Editing a minibinder against a heme-binding protein

The target is a heme-binding protein from Alphaproteobacteria.

Target sequence: MTELTIPSRKLTHDGVRRLIDAAVDKANELGVPVGIAIAGDGARIVGYLLMDGARPLAQESASAKAMTAASHRMPTHKIPYDVGMGLSVTTQGKVIPLRGGLPIVIDGHCVGGIGCGSGTGEEDEVIARAALAAIGAENPEA

Starting binder sequence: SKIEEEILKEFEEFLRVLGEDAGNDEKVIQEALKLMEQVMKAFKEGDHDKGVKILEQIVELLKENGFITNQDQYAAVIIKLGKLAYRFFHN

Structure prediction before any mutation:
Amino acid sequence: MTELTIPSRKLTHDGVRRLIDAAVDKANELGVPVGIAIAGDGARIVGYLLMDGARPLAQESASAKAMTAASHRMPTHKIPYDVGMGLSVTTQGKVIPLRGGLPIVIDGHCVGGIGCGSGTGEEDEVIARAALAAIGAENPEA
Amino acid sequence: SKIEEEILKEFEEFLRVLGEDAGNDEKVIQEALKLMEQVMKAFKEGDHDKGVKILEQIVELLKENGFITNQDQYAAVIIKLGKLAYRFFHN
């Protein structure tokens, strides 16, 4: 008998809060204030925090990275640049091919994405990875 | 057209804010606007790959000339270009 539905997992708001708190802790450790965005399983933003000292533009950059990672289920820098530019046009800037966004994978299920802005791409990624590690989520390869 | 003029005006305003610290930026702004006209022409002719390649050229022009010096500006430019190009298609 063919199943028409499957069980799915949804990131809880407590999961969102833990991710943000862990990202803030890591950013403070590095001395790099960032904006932190969490996207859910529908690639829509479900949490955001702008740390004091981060650039206001981090809201857009972190959010786009989170949504991109959630929708594509991969680190944002793994999207080929020319493909990402074309997708930015068709998605009105929601997909971007810039480093700093990671998928949130728990027990093999992608439940969302996390993105940081205001650091370098590498610093943003380190902060996102630390947040994933703090909640026991999988850390995808760089 | 009227929508093309509105797009170029909005892009120019964005570029002037972005380029406040770039020094001699008037020639860069005018070249970026010229490239944006070419993007819209390419899309009007149905050559979407060409339009995307020219969008990439705009980004490189801005990086080379100090309009983009950090990841937040980089993202902001890509997002702005995506939104403006989409508005052109909507009309």
């Amino acid at each position: 008998m063919t199943e028409l539905t499957i069980p799915s997992r949804k990131l809880t708001h407590d999961g969102v809060r833990r991710l943000i708190d862990a990202a803030v802790d890591k950013a403070n450790e590095l001395g790099v204030p960032v904006g932190i965005a969490i996207a859910g399983d529908g690639a829509r933003i479900v949490g955001y925090l702008l740390m004091d000292g981060a650039r206001p533009l981090a809201q857009e950059s972190a959010s786009a990275k989170a949504m991109t990672a959630a929708s594509h289920r991969m680190p944002t820098h793994k999207i080929p640049y020319d493909v990402g530019m074309g997708l930015s046009v068709t998605t009105q800037g929601k997909v971007i091919p810039l480093r700093g966004g990671l998928p949130i994978v728990i027990d093999g299920h992608c439940v969302g994405g996390i993105g940081c802005g205001s650091g370098t791409g590498e610093e943003d990624e380190v902060i996102a990875r630390a947040a994933l590690a703090a909640i026991g989520a999988e850390n995808p390869e760089a | 057209s009227k929508i093309e003029e509105e797009i170029l005006k909005e892009f120019e305003e964005f570029l002037r804010v972005l380029g406040e610290d770039a020094g001699n930026d008037e020639k860069v702004i005018q070249e970026a606007l010229k490239l944006m006209e070419q993007v819209m022409k390419a899309f009007k002719e149905g050559d979407h790959d060409k339009g995307v390649k020219i969008l990439e050229q705009i980004v490189e022009l801005l990086k080379e000339n100090g309009f983009i010096t950090n990841q937040d500006q980089y993202a902001a430019v890509i997002i702005k270009l995506g939104k403006l190009a989409y508005r052109f298609f909507h009309n």

Nothing here is measured in a lab: the structures and the effect of each edit are all computed predictions.

The first variant carries H48F in helix 3 of the binder, where the histidine makes no consistent contact with the target. The edit is computed to be favorable, and this variant becomes the best design so far. The new phenylalanine rests against target G86 and V89. Glycine has no side chain, so it leaves room on the target helix beside the valine, and a flat, nonpolar ring probably covers that space better than the more polar histidine.

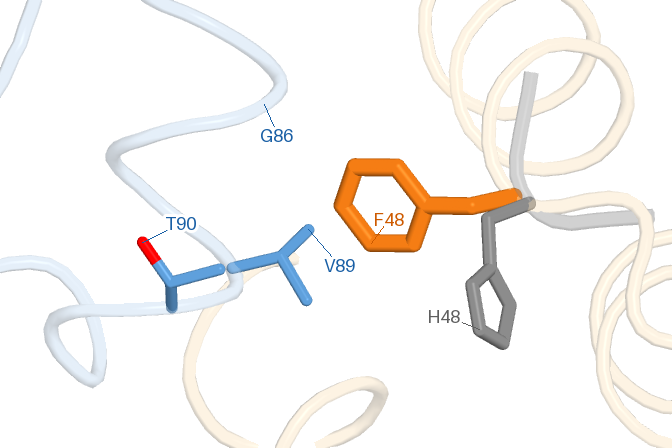
H48F is shown with target G86, V89 and T90, with the old side chain in gray, the new one in orange and the target's residues in blue. Each close-up shows one of several predicted models, with close polar atoms joined by dashes; the description keeps to bonds found in a majority of the models.

With F48 in place, L55I changes a helix 3 leucine that only grazes target M85 and V89. The computed effect is strongly unfavorable, so leucine stays. Isoleucine grazes the same residues, but contacts shift elsewhere. Binder I78 loses a backbone hydrogen bond to target S88, binder Q71 leaves target G121, and binder F48 replaces binder Y86 against target T90. Isoleucine branches close to the backbone, which may disturb how the binder's helices sit together.

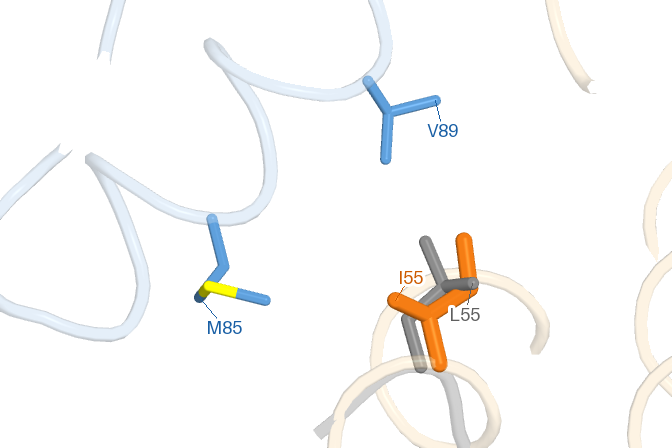
L55I is shown beside target M85 and V89.

A75L moves to binder helix 4 and replaces an alanine that sits against target S61. This edit is computed to be highly unfavorable and is dropped. The variant has no reliably predicted placement on the target, so there are no new contacts to interpret. A plausible explanation is that the helix approaches the target so closely here that a methyl group fits and a leucine does not.

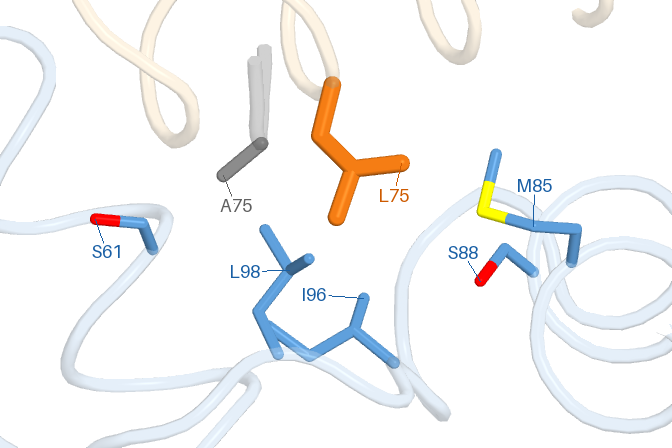
A75L is shown among target S61, M85, S88, I96 and L98.

Farther along helix 4, Y86M replaces a tyrosine that lies across target V89, T90 and Q92. The substitution is computed to be unfavorable by a wide margin, and tyrosine is retained. Methionine still reaches target T90 and Q92 but gives up V89. A thin, flexible chain seems unable to cover this patch as a broad aromatic ring does.

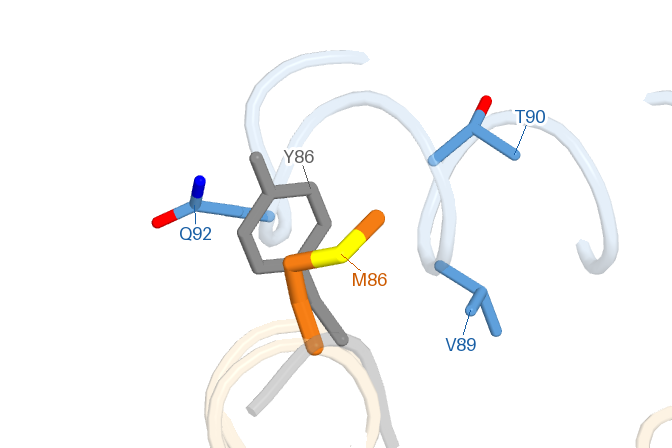
Y86M is shown with target V89, T90 and Q92.

F48M returns to the binder phenylalanine that covers target G86 and V89. It is computed to be unfavorable, so F48 remains. Methionine keeps the contact with target V89 and loses the one with G86. Since both histidine and methionine fare worse than phenylalanine, the position appears to favor a side chain that is flat as well as nonpolar.

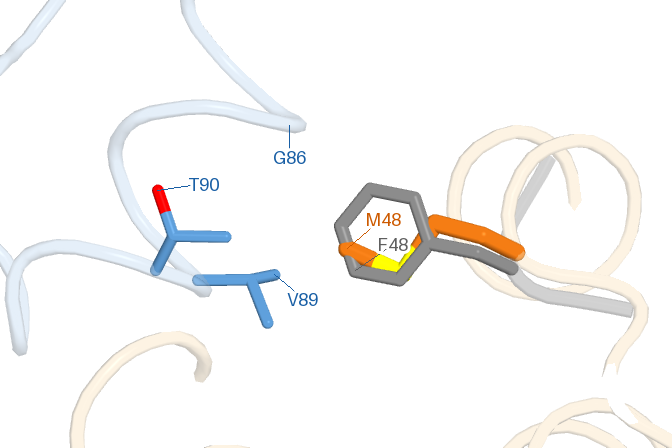
F48M is shown against target G86, V89 and T90.

In Y86I, isoleucine takes the place of the binder tyrosine spanning target V89, T90 and Q92. The result is computed to be strongly unfavorable, and the edit is set aside. Of those contacts, only the one with target Q92 survives. Methionine and isoleucine are both hydrophobic, yet each covers less of the patch, which suggests that the reach and shape of tyrosine matter here.

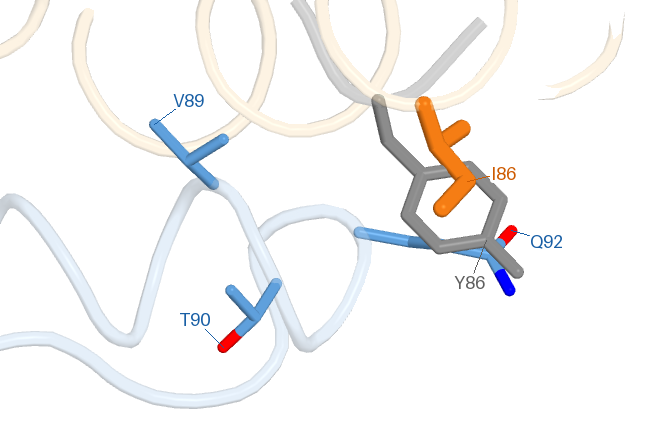
Y86I is shown next to target V89, T90 and Q92.

L55F puts a ring in place of the binder leucine that lightly brushes target M85 and V89. This variant is computed to be unfavorable, leaving the best design so far unchanged. Phenylalanine makes firmer contact with target V89, but target T90 again passes from binder Y86 to binder F48. That shift accompanies both replacements, so L55 may help position its neighbors. A closer contact at the edited residue need not improve the interface as a whole.

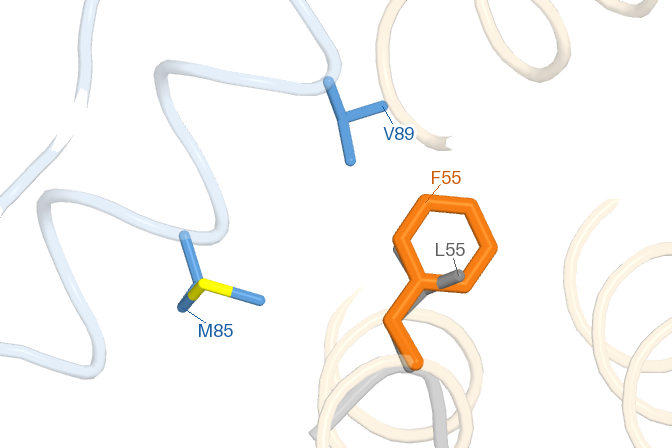
L55F is shown with target M85 and V89.

I78F alters a helix 4 isoleucine that nestles among target M85, I96, P97 and L98 and makes a backbone hydrogen bond to target S88. The change is computed to be unfavorable and is not kept. Phenylalanine preserves the hydrogen bond and adds packing against target Y81, G84 and S88, while losing L98. The hydrophobic hollow probably matches isoleucine already, and the larger ring may touch more residues while fitting less comfortably.

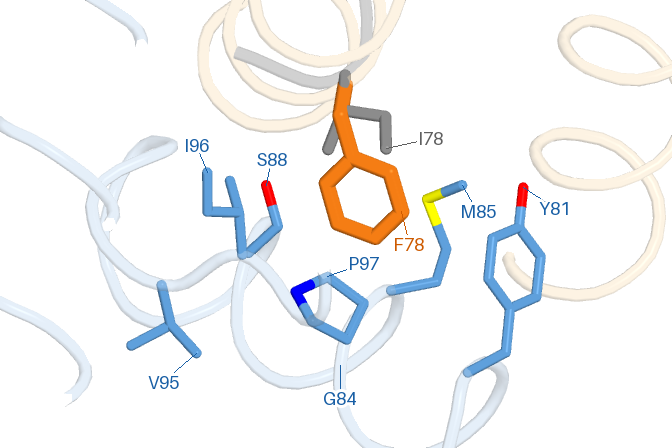
I78F is shown among target Y81, G84, M85, S88, I96 and P97.

Y74V replaces a helix 4 tyrosine that hydrogen-bonds to target Y81 and leans on both that residue and target L98. The edit is computed to be about neutral, and the best design so far stays as it is. Valine touches only target L98. Elsewhere, binder Q71 gains a hydrogen bond to target K65 and leaves target G121, while binder I78 loses target I96. Either the tyrosine ring contributes little, or these gains and losses offset each other.

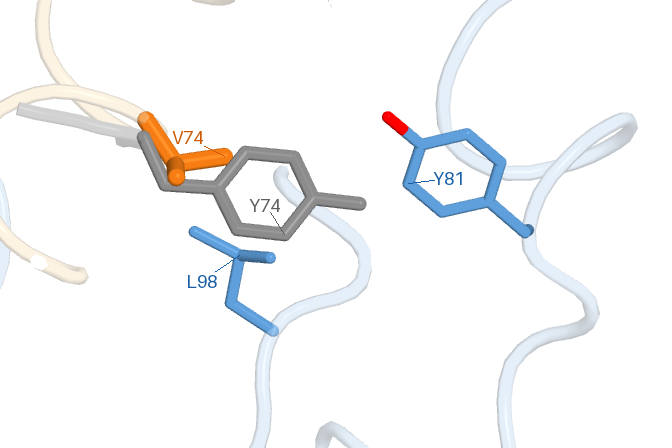
Y74V is shown beside target Y81 and L98.

Back on helix 3, V52Q changes a valine seated against target M85 and G86. Its computed effect is very unfavorable, so valine is kept. Glutamine trades that packing for a hydrogen bond to the backbone of target D82. Binder F48 also loses target G86 and V89, and the backbone hydrogen bond between binder I78 and target S88 disappears. The longer side chain likely holds the surfaces apart, at a cost the new bond cannot repay.

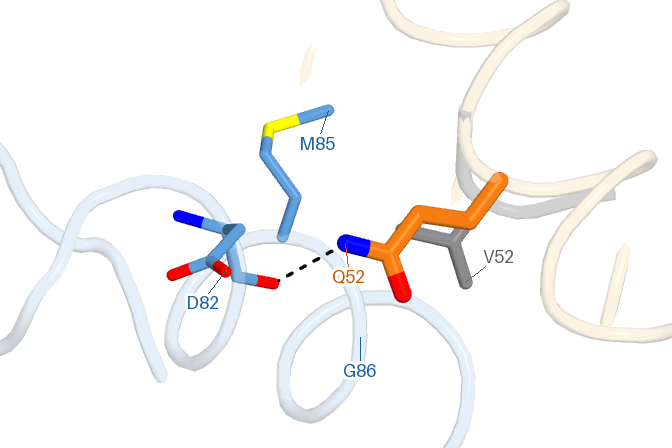
V52Q is shown with target D82, M85 and G86.

V52Y swaps the same valine, with its contacts to target M85 and G86, for an aromatic residue. This too is computed to be strongly unfavorable and is discarded. Tyrosine reaches target V89 instead, and binder F48 and I78 suffer the same losses as with glutamine. When such different side chains cause the same disruption, their shared excess of size is the likeliest reason, although both also bring a polar group.

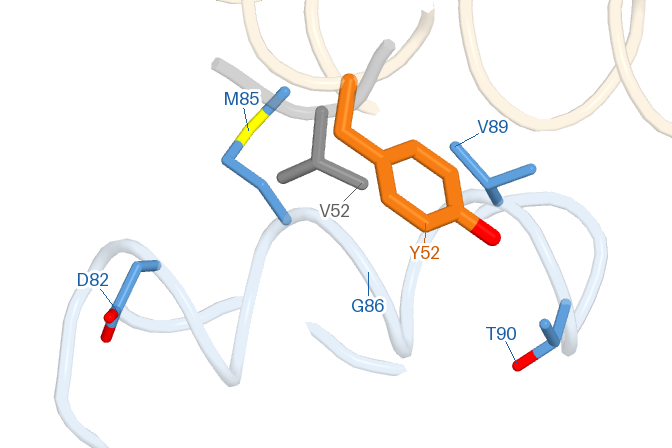
V52Y is shown near target D82, M85, G86, V89 and T90.

At the start of helix 4, Q71E puts a negative charge where glutamine rests on target T120 and G121. The computed outcome is essentially unchanged, and glutamine stays. Glutamate makes only glancing contact with target L98, G119, T120 and G121. The position seems to tolerate both looser packing and added charge, at least in a side chain of similar size.

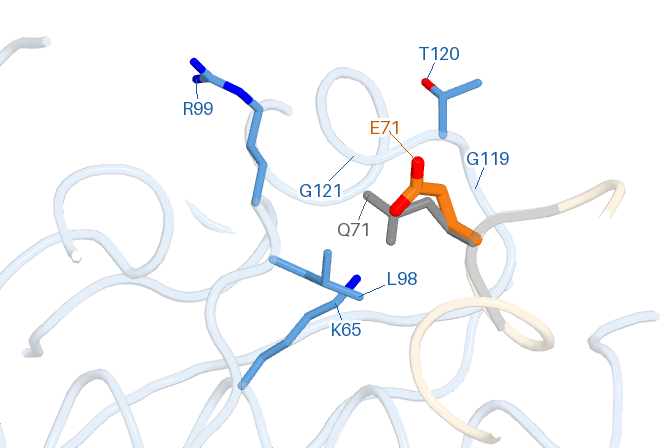
Q71E is shown with target K65, L98, R99, G119, T120 and G121.

I79K introduces a positive charge at a helix 4 isoleucine that contacts target E60 and G93. The edit is computed to be highly unfavorable and is not carried forward. Lysine does form a salt bridge with target E60 and still touches G93, so the contacts alone do not explain the result. One possibility is that pulling a charged group partly out of water costs more than the salt bridge returns.

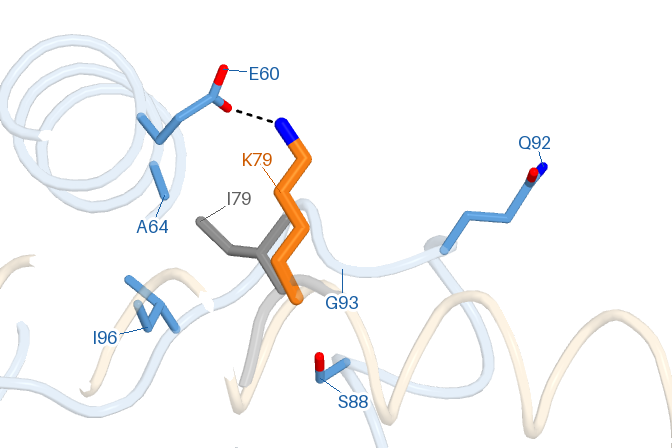
I79K is shown among target E60, A64, S88, Q92, G93 and I96.

Y74E revisits the binder tyrosine that hydrogen-bonds to target Y81 and lies against Y81 and L98. This change is computed to be favorable, and the best design so far now carries H48F/Y74E. Glutamate keeps the hydrogen bond and the packing with both target residues. Binder L55 settles onto target M85, while binder Q71 leaves target G121, meets target L98 and hydrogen-bonds to target K65.

The bond to target K65 also appears with the neutral Y74V, so it is unlikely to explain the gain alone. Glutamate may succeed by removing the bulky ring while keeping the link to target Y81 that valine gives up.

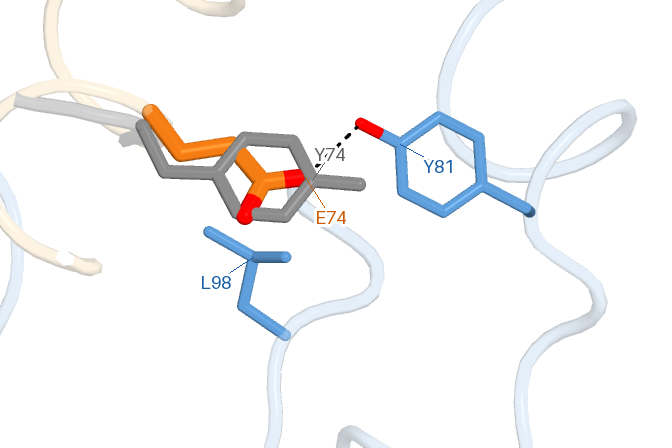
Y74E is shown with target Y81 and L98.

On this new background, G82W replaces a helix 4 glycine that lies just within reach of target S88, V89, Q92 and G93. The variant is computed to be far less favorable, so glycine remains. Tryptophan presses on target S88, and binder I78 loses its backbone hydrogen bond to that residue. Binder I79 leaves target G93, binder Q71 loses a hydrogen bond to the backbone of target R99, and binder E56 ends up near the like charge of target D82. Such widespread changes suggest that the large ring acts as a wedge where glycine allows a close approach.

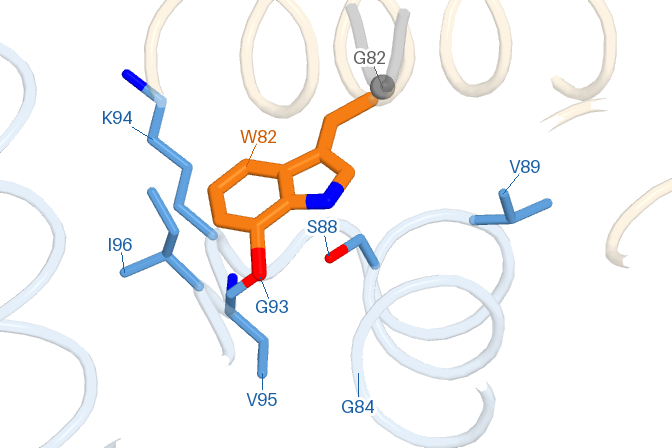
G82W is shown among target G84, S88, V89, G93, K94, V95 and I96.

I79L exchanges the binder isoleucine touching target E60 and G93 for its isomer. The edit is computed to make little difference, and isoleucine is retained. Leucine keeps both contacts and adds target A64, K94 and I96. Binder A75 also reaches target I96, and binder K83 trades its contact with target Q92 for a salt bridge with target E60. The extra contacts bring no clear benefit, but the contrast with lysine suggests that position 79 needs an uncharged, aliphatic side chain more than a particular branching pattern.

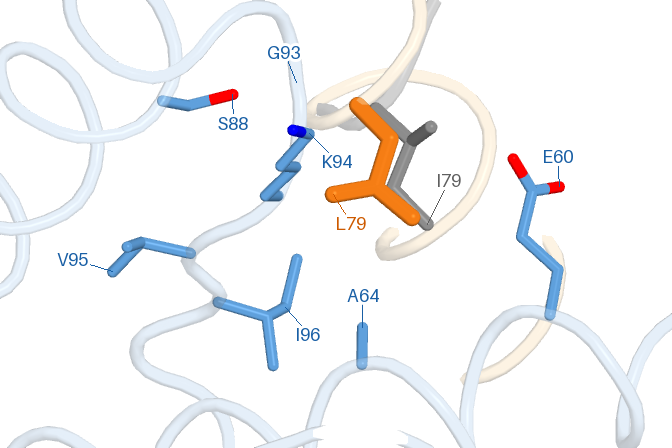
I79L is shown with target E60, A64, G93, K94 and I96.

E56V/F89I changes two binder positions together. E56, in helix 3, lies against target Y81, D82 and M85, while F89, in helix 4, has no persistent target contact in the best design so far. The pair is computed to be favorable, and both edits are kept. Binder V56 stays on target Y81 and M85 but no longer contacts D82, and binder I89 just brushes target V89. Removing a negative charge beside an aspartate while preserving nonpolar packing is a plausible benefit. Neither edit is tested alone, however, so the gain cannot be assigned to either one.

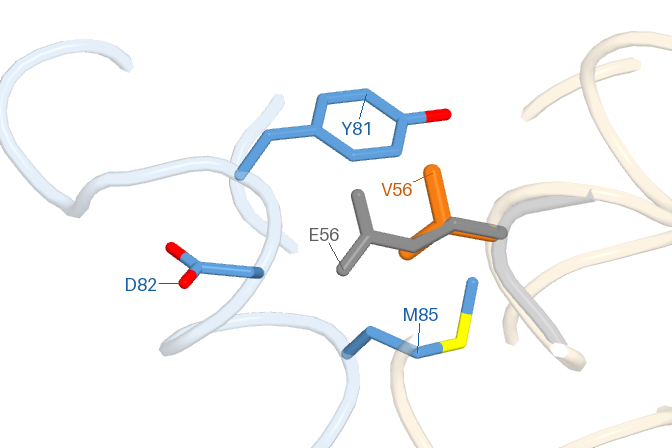
E56V is shown beside target Y81, D82 and M85.

The best design overall carries H48F/E56V/Y74E/F89I. It is computed to be far more favorable than the starting design, and its interface is predicted with confidence.

Final binder sequence: SKIEEEILKEFEEFLRVLGEDAGNDEKVIQEALKLMEQVMKAFKEGDFDKGVKILVQIVELLKENGFITNQDQEAAVIIKLGKLAYRFIHN

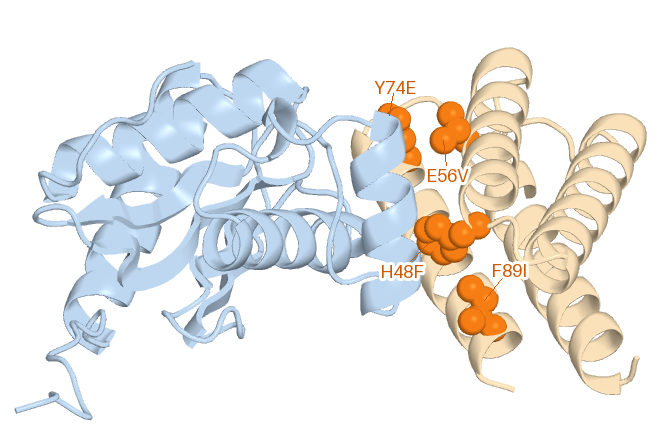
The whole final complex is shown with the target in pale blue, the binder in pale orange and the side chains that differ from the start as orange spheres.

Against this target, the predictions favor a closely fitted, largely nonpolar face formed by binder helices 3 and 4. Aromatic rings suit binder position 48, over target G86 and V89, and position 86, across target V89, T90 and Q92. Between them and the start of helix 4, aliphatic side chains do best. Binder V52 sits on target M85 and G86, binder L55 on target M85, and binder I78 among target M85, I96 and L98, while position 79 accepts isoleucine or leucine. Valine at 56 and isoleucine at 89 are supported only as a pair.

The favored polar contacts cluster at the start of helix 4. Glutamate is preferred at binder position 74, where it hydrogen-bonds to target Y81, and binder Q71 bonds to target K65 and the backbone of target R99, although that position tolerates glutamate in an earlier background. Binder D72 forms a salt bridge with target R55 and hydrogen bonds to target S61 and S118 in both the starting and final designs. It looks like an anchor, though no variant tests it.

The predictions disfavor added bulk at binder positions 52, 75, 78 and 82, reshaping the leucine at 55, replacing the rings at 48 and 86 with aliphatic chains, and placing lysine at 79. A new hydrogen bond, a salt bridge or a wider set of contacts is not enough by itself. The favored designs keep side chains small where the two proteins come closest, and they preserve both the packing of binder F48 and the backbone hydrogen bond between binder I78 and target S88.